The starting design is an antibody Fv, a paired heavy and light variable domain, modelled against the conjugal transfer protein TraK from Pseudomonas. Its light chain lies mainly along TraK's helices, while its heavy chain also reaches the loops. All structures and binding effects here come from computation, not measurement.

Target: MKTLSLRIAERVIKNEDPRSALAHRAVVVIHKKEIQEAIQRGYSLLSIWTTLREEGMVNFGYQAFSRHTRAIVKPLLDDTELNNKRCSSEHK

Starting design: VH: QVQLVQSGAEVKKPGASVKVSCKASGYTFTVYHMHWVRQAPGQGLEWMGRILTDDGSTKYAPRLQDRVTMTRDTSTSTVYMELSSLRSEDTAVYYCARQDLRGLDYWGQGTTVTVSS VL: DVVMTQSPLSLPVTLGQPASISCKSSQSLLALNGYTYLNWFQQRPGQSPRRLIYWASDRDSGVPDRFSGSGSGTDFTLKISRVEAEDVGVYYCMQNLGQRYTFGQGTRLEIK

Computed backbone of the complex, before any changes:
Amino acid sequence: MKTLSLRIAERVIKNEDPRSALAHRAVVVIHKKEIQEAIQRGYSLLSIWTTLREEGMVNFGYQAFSRHTRAIVKPLLDDTELNNKRCSSEHK
Amino acid sequence: QVQLVQSGAEVKKPGASVKVSCKASGYTFTVYHMHWVRQAPGQGLEWMGRILTDDGSTKYAPRLQDRVTMTRDTSTSTVYMELSSLRSEDTAVYYCARQDLRGLDYWGQGTTVTVSS
Amino acid sequence: DVVMTQSPLSLPVTLGQPASISCKSSQSLLALNGYTYLNWFQQRPGQSPRRLIYWASDRDSGVPDRFSGSGSGTDFTLKISRVEAEDVGVYYCMQNLGQRYTFGQGTRLEIK
């Protein structure tokens, strides 16, 4: 069975205007594990948003994506890990 | 209600180009992306590519990349697909299809393009 | 590119009987988020395709409950519990993982 947060997110995207903040939050919740994994690998939020957008998984702007991602991911990760590269920075 | 209305049938000679339009209505155009899919007579569906309707960026099937161009006009809520250097193998019904978060949810009525000498 | 393979390609069925269509992908369609990026479409004679199923098993709005999808990973099934005359047409699976989508060859369902 899917988690309660995923079941809520699915209900929201089915019933709400896709332009609403509720719908945007629900989309980020659906992709939370993938976003967390990419952050842990050292990818920027911009790279993550760009990729998900090109795949059609996120159909709204970067500022909304970044706001919802920081709200959802920040409570689950150490601020040091979000701000620092626990793995080496991806320069090359 | 969501509608995708495509331009009418076309008859072309080999070597020419064709430009098919798909006009969207009933929703906010730039919130959903658009795909093009074609179907040769008696054959299955072939994905051609997609366009992100908000900024116009495209991704094409490798087989068609050198001949296909997709564009959009946000002021008219219309996407376009142009296929150049037409061959008889390009005879098909061409569909636009809207991308939601789950796949392709709405399809246009199709545009028949016939390439014959 | 991900190859989608359907079987059977032709499926004659008696009215009121069940039908089952298989679709296999050359790589897993299961993402880390737990969603499986597979659609099923119905194309009735002379019509555009219509989405029936998304995420492998979720029915789209207005799709009768006699249609069900199942599977995860690489093996997928569309089932019709009781075939009706209006179900005649060609059924396609499609993967939508990543940017490039691919379709199965189609399964033609006919009433015998």

Numbering runs sequentially along each chain, not by an antibody scheme. Heavy CDR-H1 covers target Pro18 and Arg19, two CDR-H2 aspartates pair with target Arg53, and light CDR-L1 meets target Glu10, Glu34 and Glu37. Each variant is made from, and compared with, the baseline: the best design so far.

If heavy threonine 28 to arginine and light glutamine 99 to alanine were made together, would binding suffer? Heavy Thr28 (CDR-H1) hydrogen-bonds to target Arg19, and light Gln99 (CDR-L3) rests against target Glu54 and Glu55.

Result: No, predicted binding holds steady, and the baseline stays. The arginine lies against target Arg19 despite their like charges, and the alanine only grazes the glutamates. Neither original contact appears essential.

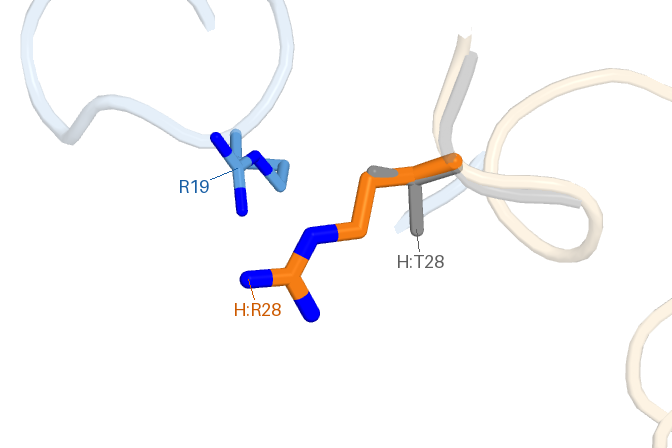
Heavy threonine 28 to arginine beside target Arg19, with the old side chain gray, the new one orange and target residues blue. Each close-up shows one of several predicted models, with close polar atoms joined by dashes; the description keeps to bonds found in a majority of the models.

Does light asparagine 33 to serine, with light asparagine 96 to isoleucine, strengthen the hold? Light Asn33 (CDR-L1) hydrogen-bonds to target His31 and Glu34, while light Asn96 (CDR-L3) brushes target Met57.

Result: Yes, predicted binding strengthens, and both substitutions are kept. The serine touches target Glu34 without those hydrogen bonds, and the isoleucine remains marginal. Light Tyr54 gains contact with target Lys14, while heavy Leu101 leaves target Ile13 and Val27. These mixed changes do not explain the gain.

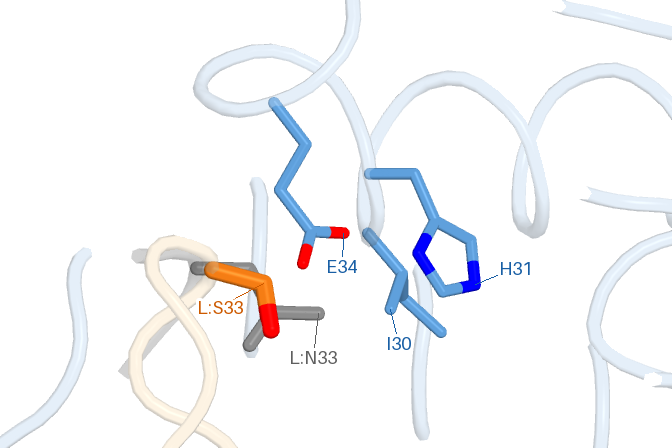
Light asparagine 33 to serine, with target Ile30, His31 and Glu34.

Claim: heavy leucine 101 to alanine, with light serine 33 to alanine, leaves binding about equal. Heavy Leu101 (CDR-H3) contacts target Met57, and light Ser33 contacts target Glu34. True or false?

Result: False; predicted binding is far worse, with no reliable placement on TraK. Losing the leucine's hydrophobic bulk is a plausible cause, though either substitution could contribute.

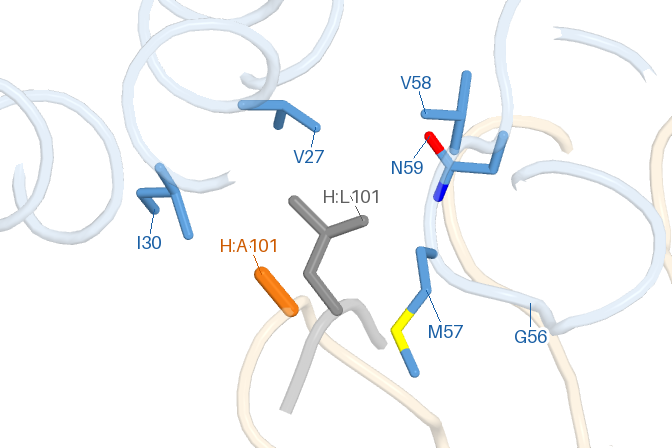
Heavy leucine 101 to alanine, with target Val27, Ile30 and Gly56 through Asn59.

Would binding suffer with heavy leucine 101 to tryptophan and light glycine 98 to arginine? The leucine sits against target Met57, and the glycine, in CDR-L3, skims target Glu55.

Result: Yes, predicted binding suffers. The tryptophan meets target Ile13 and Pro18 instead of Met57, the arginine finds no steady partner, and light Tyr54 loses its packing against target Lys14. The large ring may fit poorly, but its effect is not isolated.

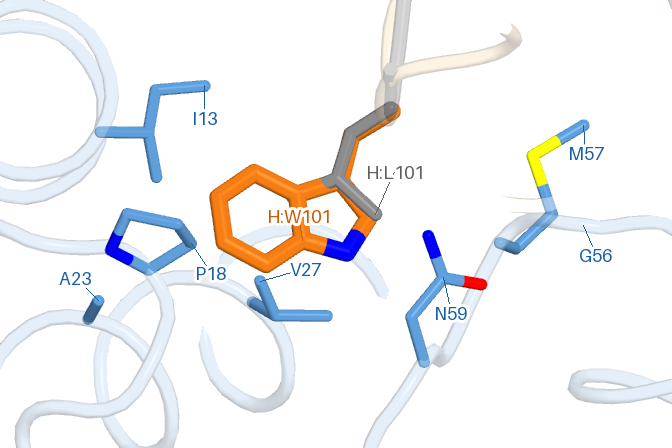
Heavy leucine 101 to tryptophan, with target residues including Ile13, Pro18 and Met57.

Does heavy arginine 102 to glutamate tighten binding? This CDR-H3 arginine lies against target Ile13 and Lys14.

Result: No, predicted binding is much weaker, and the complex cannot be modelled with confidence. Glutamate might seem suited to a nearby lysine, but the arginine's reach or charge apparently matters more.

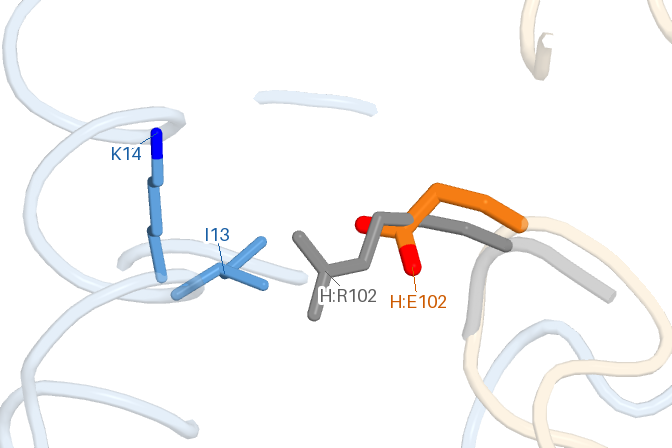
Heavy arginine 102 to glutamate, with target Ile13 and Lys14.

Claim: the heavy histidine 33 to aspartate variant binds about as well as the baseline. This CDR-H1 histidine hydrogen-bonds to target Asn59. True or false?

Result: False; it is predicted to bind better and becomes the baseline. The aspartate forms a salt bridge with target Arg53, as heavy Asp55 gives up its own. Heavy Leu52 gains contact with that arginine, and heavy Leu101 with target Val58. The new negative charge is probably better placed to hold the arginine.

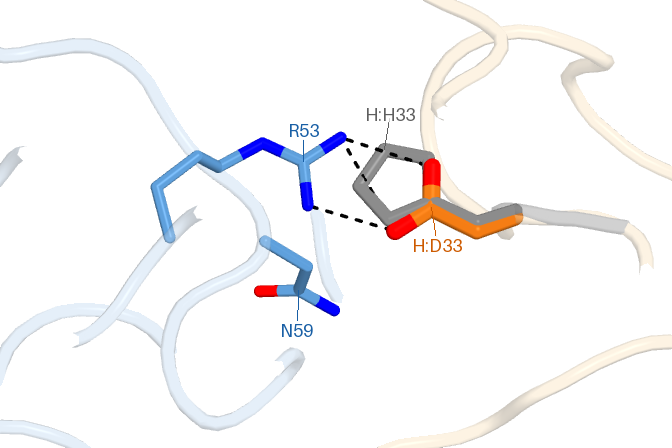
Heavy histidine 33 to aspartate, with target Arg53 and Asn59.

If light alanine 31 to lysine were made, would binding suffer? This CDR-L1 alanine scarcely reaches target Glu34.

Result: No, predicted binding improves, and the lysine is kept. It lies along target Glu34 and forms a salt bridge with target Glu55. Light Tyr35 also gains contact with target Lys2, while light Ser33 eases off target Glu34. A long, positive side chain likely suits this acidic patch.

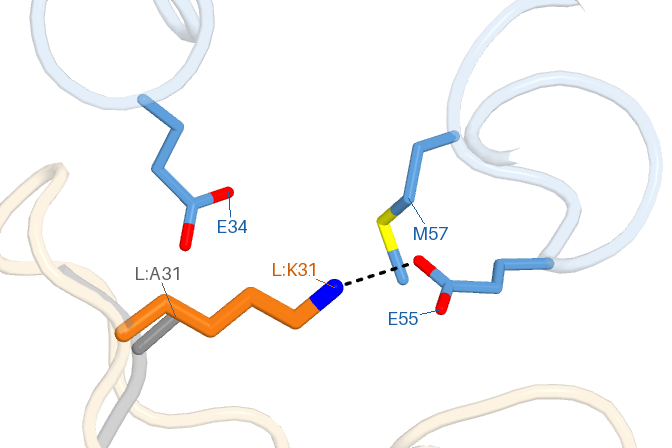
Light alanine 31 to lysine, with target Glu34, Glu55 and Met57.

Does heavy valine 31 to isoleucine, with light lysine 31 to serine, strengthen the hold? The CDR-H1 valine covers target Pro18 and Arg19, and the lysine engages target Glu34 and Glu55.

Result: No, computed binding is far weaker. The isoleucine keeps the valine's contacts, but the serine loses the salt bridge and most contact with target Glu34. Light Tyr35 also leaves target Lys2, and light Tyr54 loses a hydrogen bond to target Lys14. Removing light Lys31 is the likelier cause, though it is not tested alone.

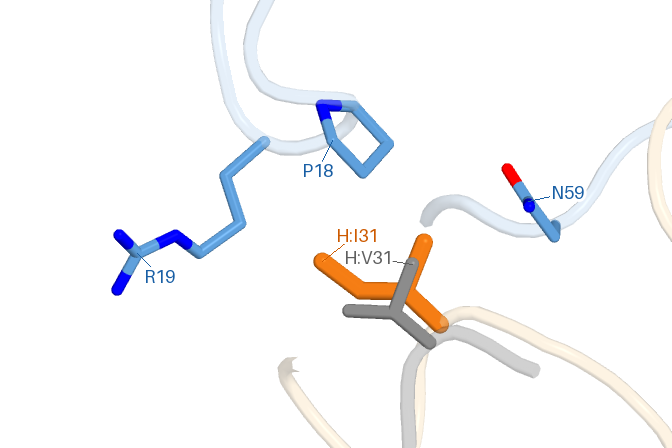
Heavy valine 31 to isoleucine, with target Pro18, Arg19 and Asn59.

Claim: light leucine 32 to arginine makes little difference. This CDR-L1 leucine nestles against target Lys33, Glu34 and Glu37. True or false?

Result: False; predicted binding is far worse, and no dependable arrangement emerges. Despite the nearby glutamates, arginine may spoil a close fit or be repelled by target Lys33.

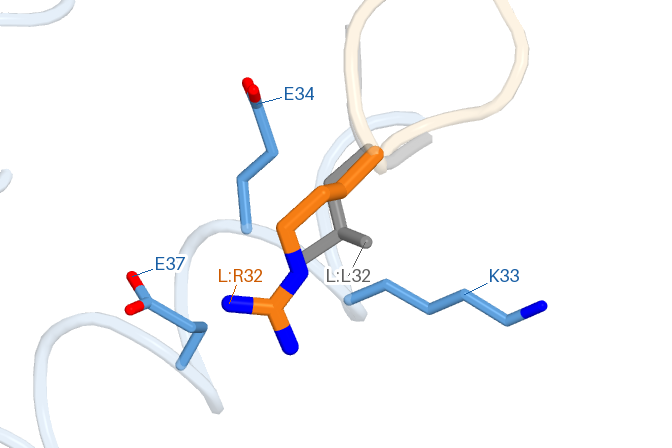
Light leucine 32 to arginine, laid onto the baseline's pose, with target Lys33, Glu34 and Glu37.

Would binding suffer with light aspartate 58 to glutamine? This CDR-L2 aspartate forms a salt bridge with target Lys14 but sits near the like-charged target Glu10.

Result: No, predicted binding holds steady, and the baseline stays. The glutamine only brushes target Lys14, which also loses its hydrogen bond with light Tyr54. Lost attraction and relieved repulsion may cancel.

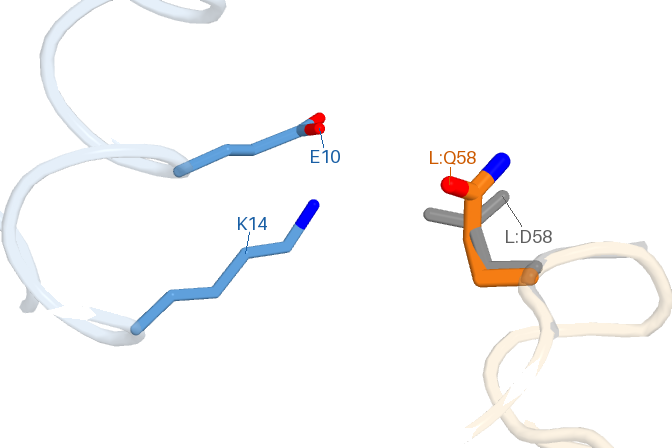
Light aspartate 58 to glutamine, with target Glu10 and Lys14.

Does light lysine 31 to tyrosine, with light serine 33 to isoleucine, improve the grip? The lysine engages target Glu34 and Glu55, and the serine grazes target Ile30 and Glu34.

Result: No, predicted binding falls sharply, and the binder's position becomes uncertain. Tyrosine cannot supply the salt bridge, and two bulky residues may crowd the loop; these effects cannot be separated.

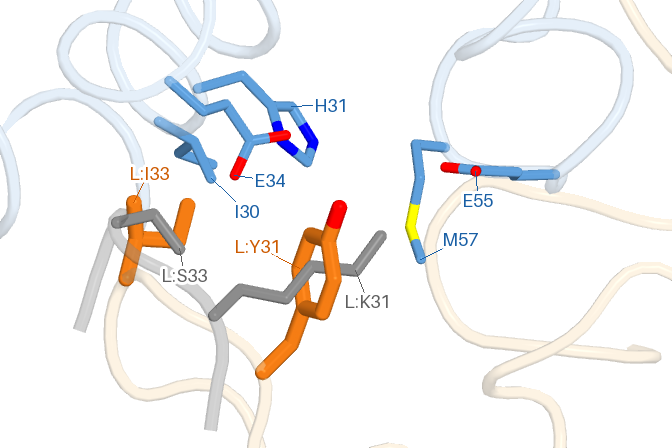
Light lysine 31 to tyrosine and light serine 33 to isoleucine, with target Ile30, His31, Glu34, Glu55 and Met57.

Claim: the heavy tyrosine 32 to valine variant matches the baseline. This CDR-H1 tyrosine rests on target Pro18. True or false?

Result: False; it is predicted to bind far worse. The valine makes no lasting target contact. Aromatic rings often stack well on proline, and valine is probably too short to substitute.

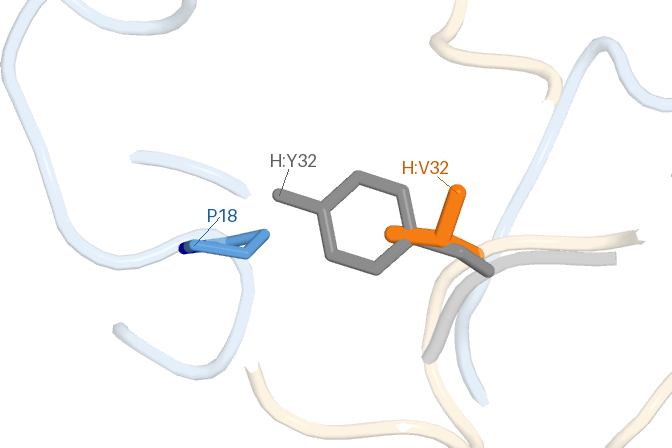
Heavy tyrosine 32 to valine, with target Pro18.

If heavy tyrosine 32 to phenylalanine were made, would binding suffer? This removes the hydroxyl from the ring touching target Pro18.

Result: No, predicted binding is about level, and tyrosine stays. Phenylalanine keeps the proline contact, suggesting that the ring matters and the hydroxyl is dispensable.

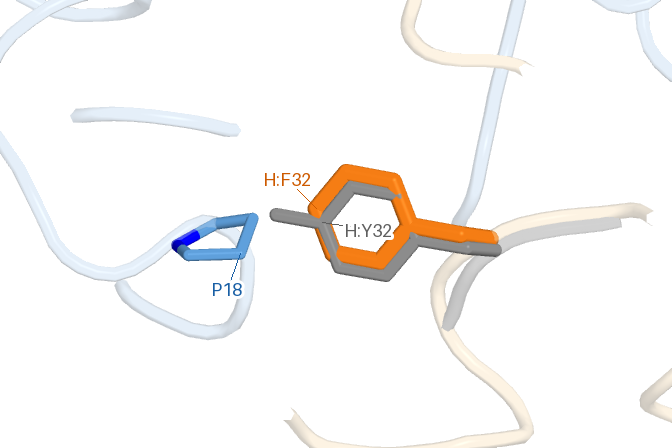
Heavy tyrosine 32 to phenylalanine, with target Pro18.

Does heavy tyrosine 32 to aspartate strengthen binding? A short acid replaces the ring against target Pro18.

Result: No, predicted binding weakens. The aspartate leaves the proline and just reaches target Asn59, which heavy Val31 now rests against. Losing the ring again seems costly, though the contacts do not clearly explain why valine fares worse here.

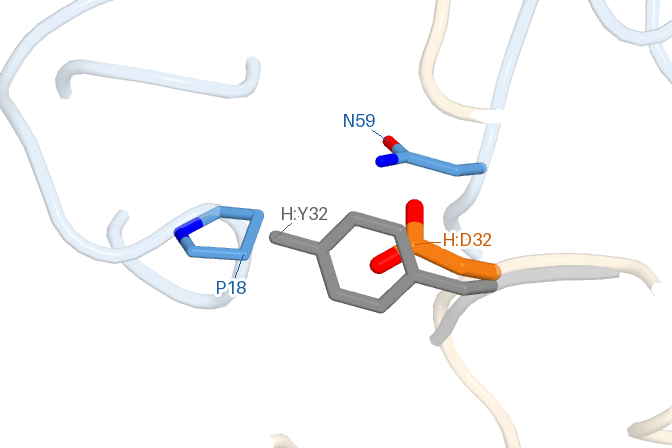
Heavy tyrosine 32 to aspartate, with target Pro18 and Asn59.

Claim: light tyrosine 54 to glutamine leaves binding about equal. This framework tyrosine lies against target Lys14 and hydrogen-bonds to it. True or false?

Result: True, predicted binding is about equal, and the baseline stays. The glutamine hardly meets the lysine, but heavy Arg102 gains contact with target Ile13, which may compensate.

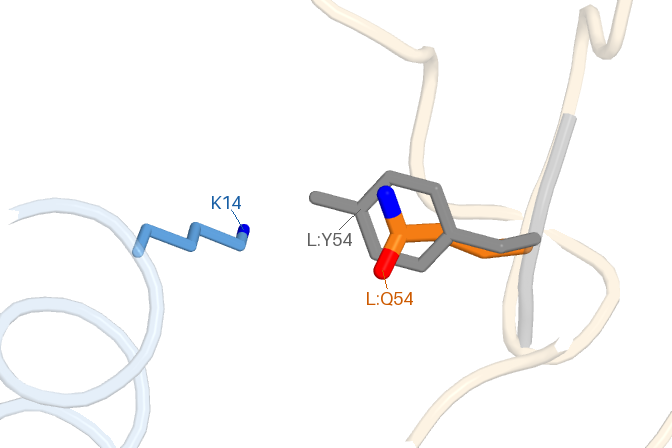
Light tyrosine 54 to glutamine, with target Lys14.

The best design carries heavy histidine 33 to aspartate, light alanine 31 to lysine, light asparagine 33 to serine and light asparagine 96 to isoleucine. It is predicted to bind far better than the start, with a confidently modelled interface.

Final design: VH: QVQLVQSGAEVKKPGASVKVSCKASGYTFTVYDMHWVRQAPGQGLEWMGRILTDDGSTKYAPRLQDRVTMTRDTSTSTVYMELSSLRSEDTAVYYCARQDLRGLDYWGQGTTVTVSS VL: DVVMTQSPLSLPVTLGQPASISCKSSQSLLKLSGYTYLNWFQQRPGQSPRRLIYWASDRDSGVPDRFSGSGSGTDFTLKISRVEAEDVGVYYCMQILGQRYTFGQGTRLEIK

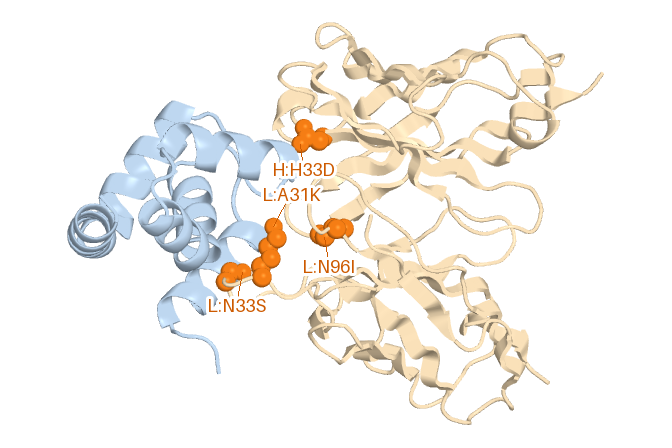
The final complex, with the target pale blue, the binder pale orange and side chains that differ from the start as orange spheres.

Against TraK, the predictions favor two well-placed charges: an aspartate at heavy 33 for target Arg53, and a lysine at light 31 for target Glu34 and Glu55. Around them they favor an aromatic ring at heavy 32 on target Pro18, leucine at light 32 against the helix bearing target Lys33 and Glu37, and arginine at heavy 102. On evidence from paired substitutions only, they also favor leucine at heavy 101 against target Met57, and light Ser33 together with light Ile96.

Heavy 28 and light 54, 58 and 99 appear to tolerate the substitutions tried. The predictions argue against removing the heavy 32 ring, giving up light Lys31, or making heavy 101 much smaller or larger. They also discourage adding a charge merely because an opposite one is nearby: glutamate at heavy 102 and arginine at light 32 each replace a side chain already in contact with the target, at a large predicted cost.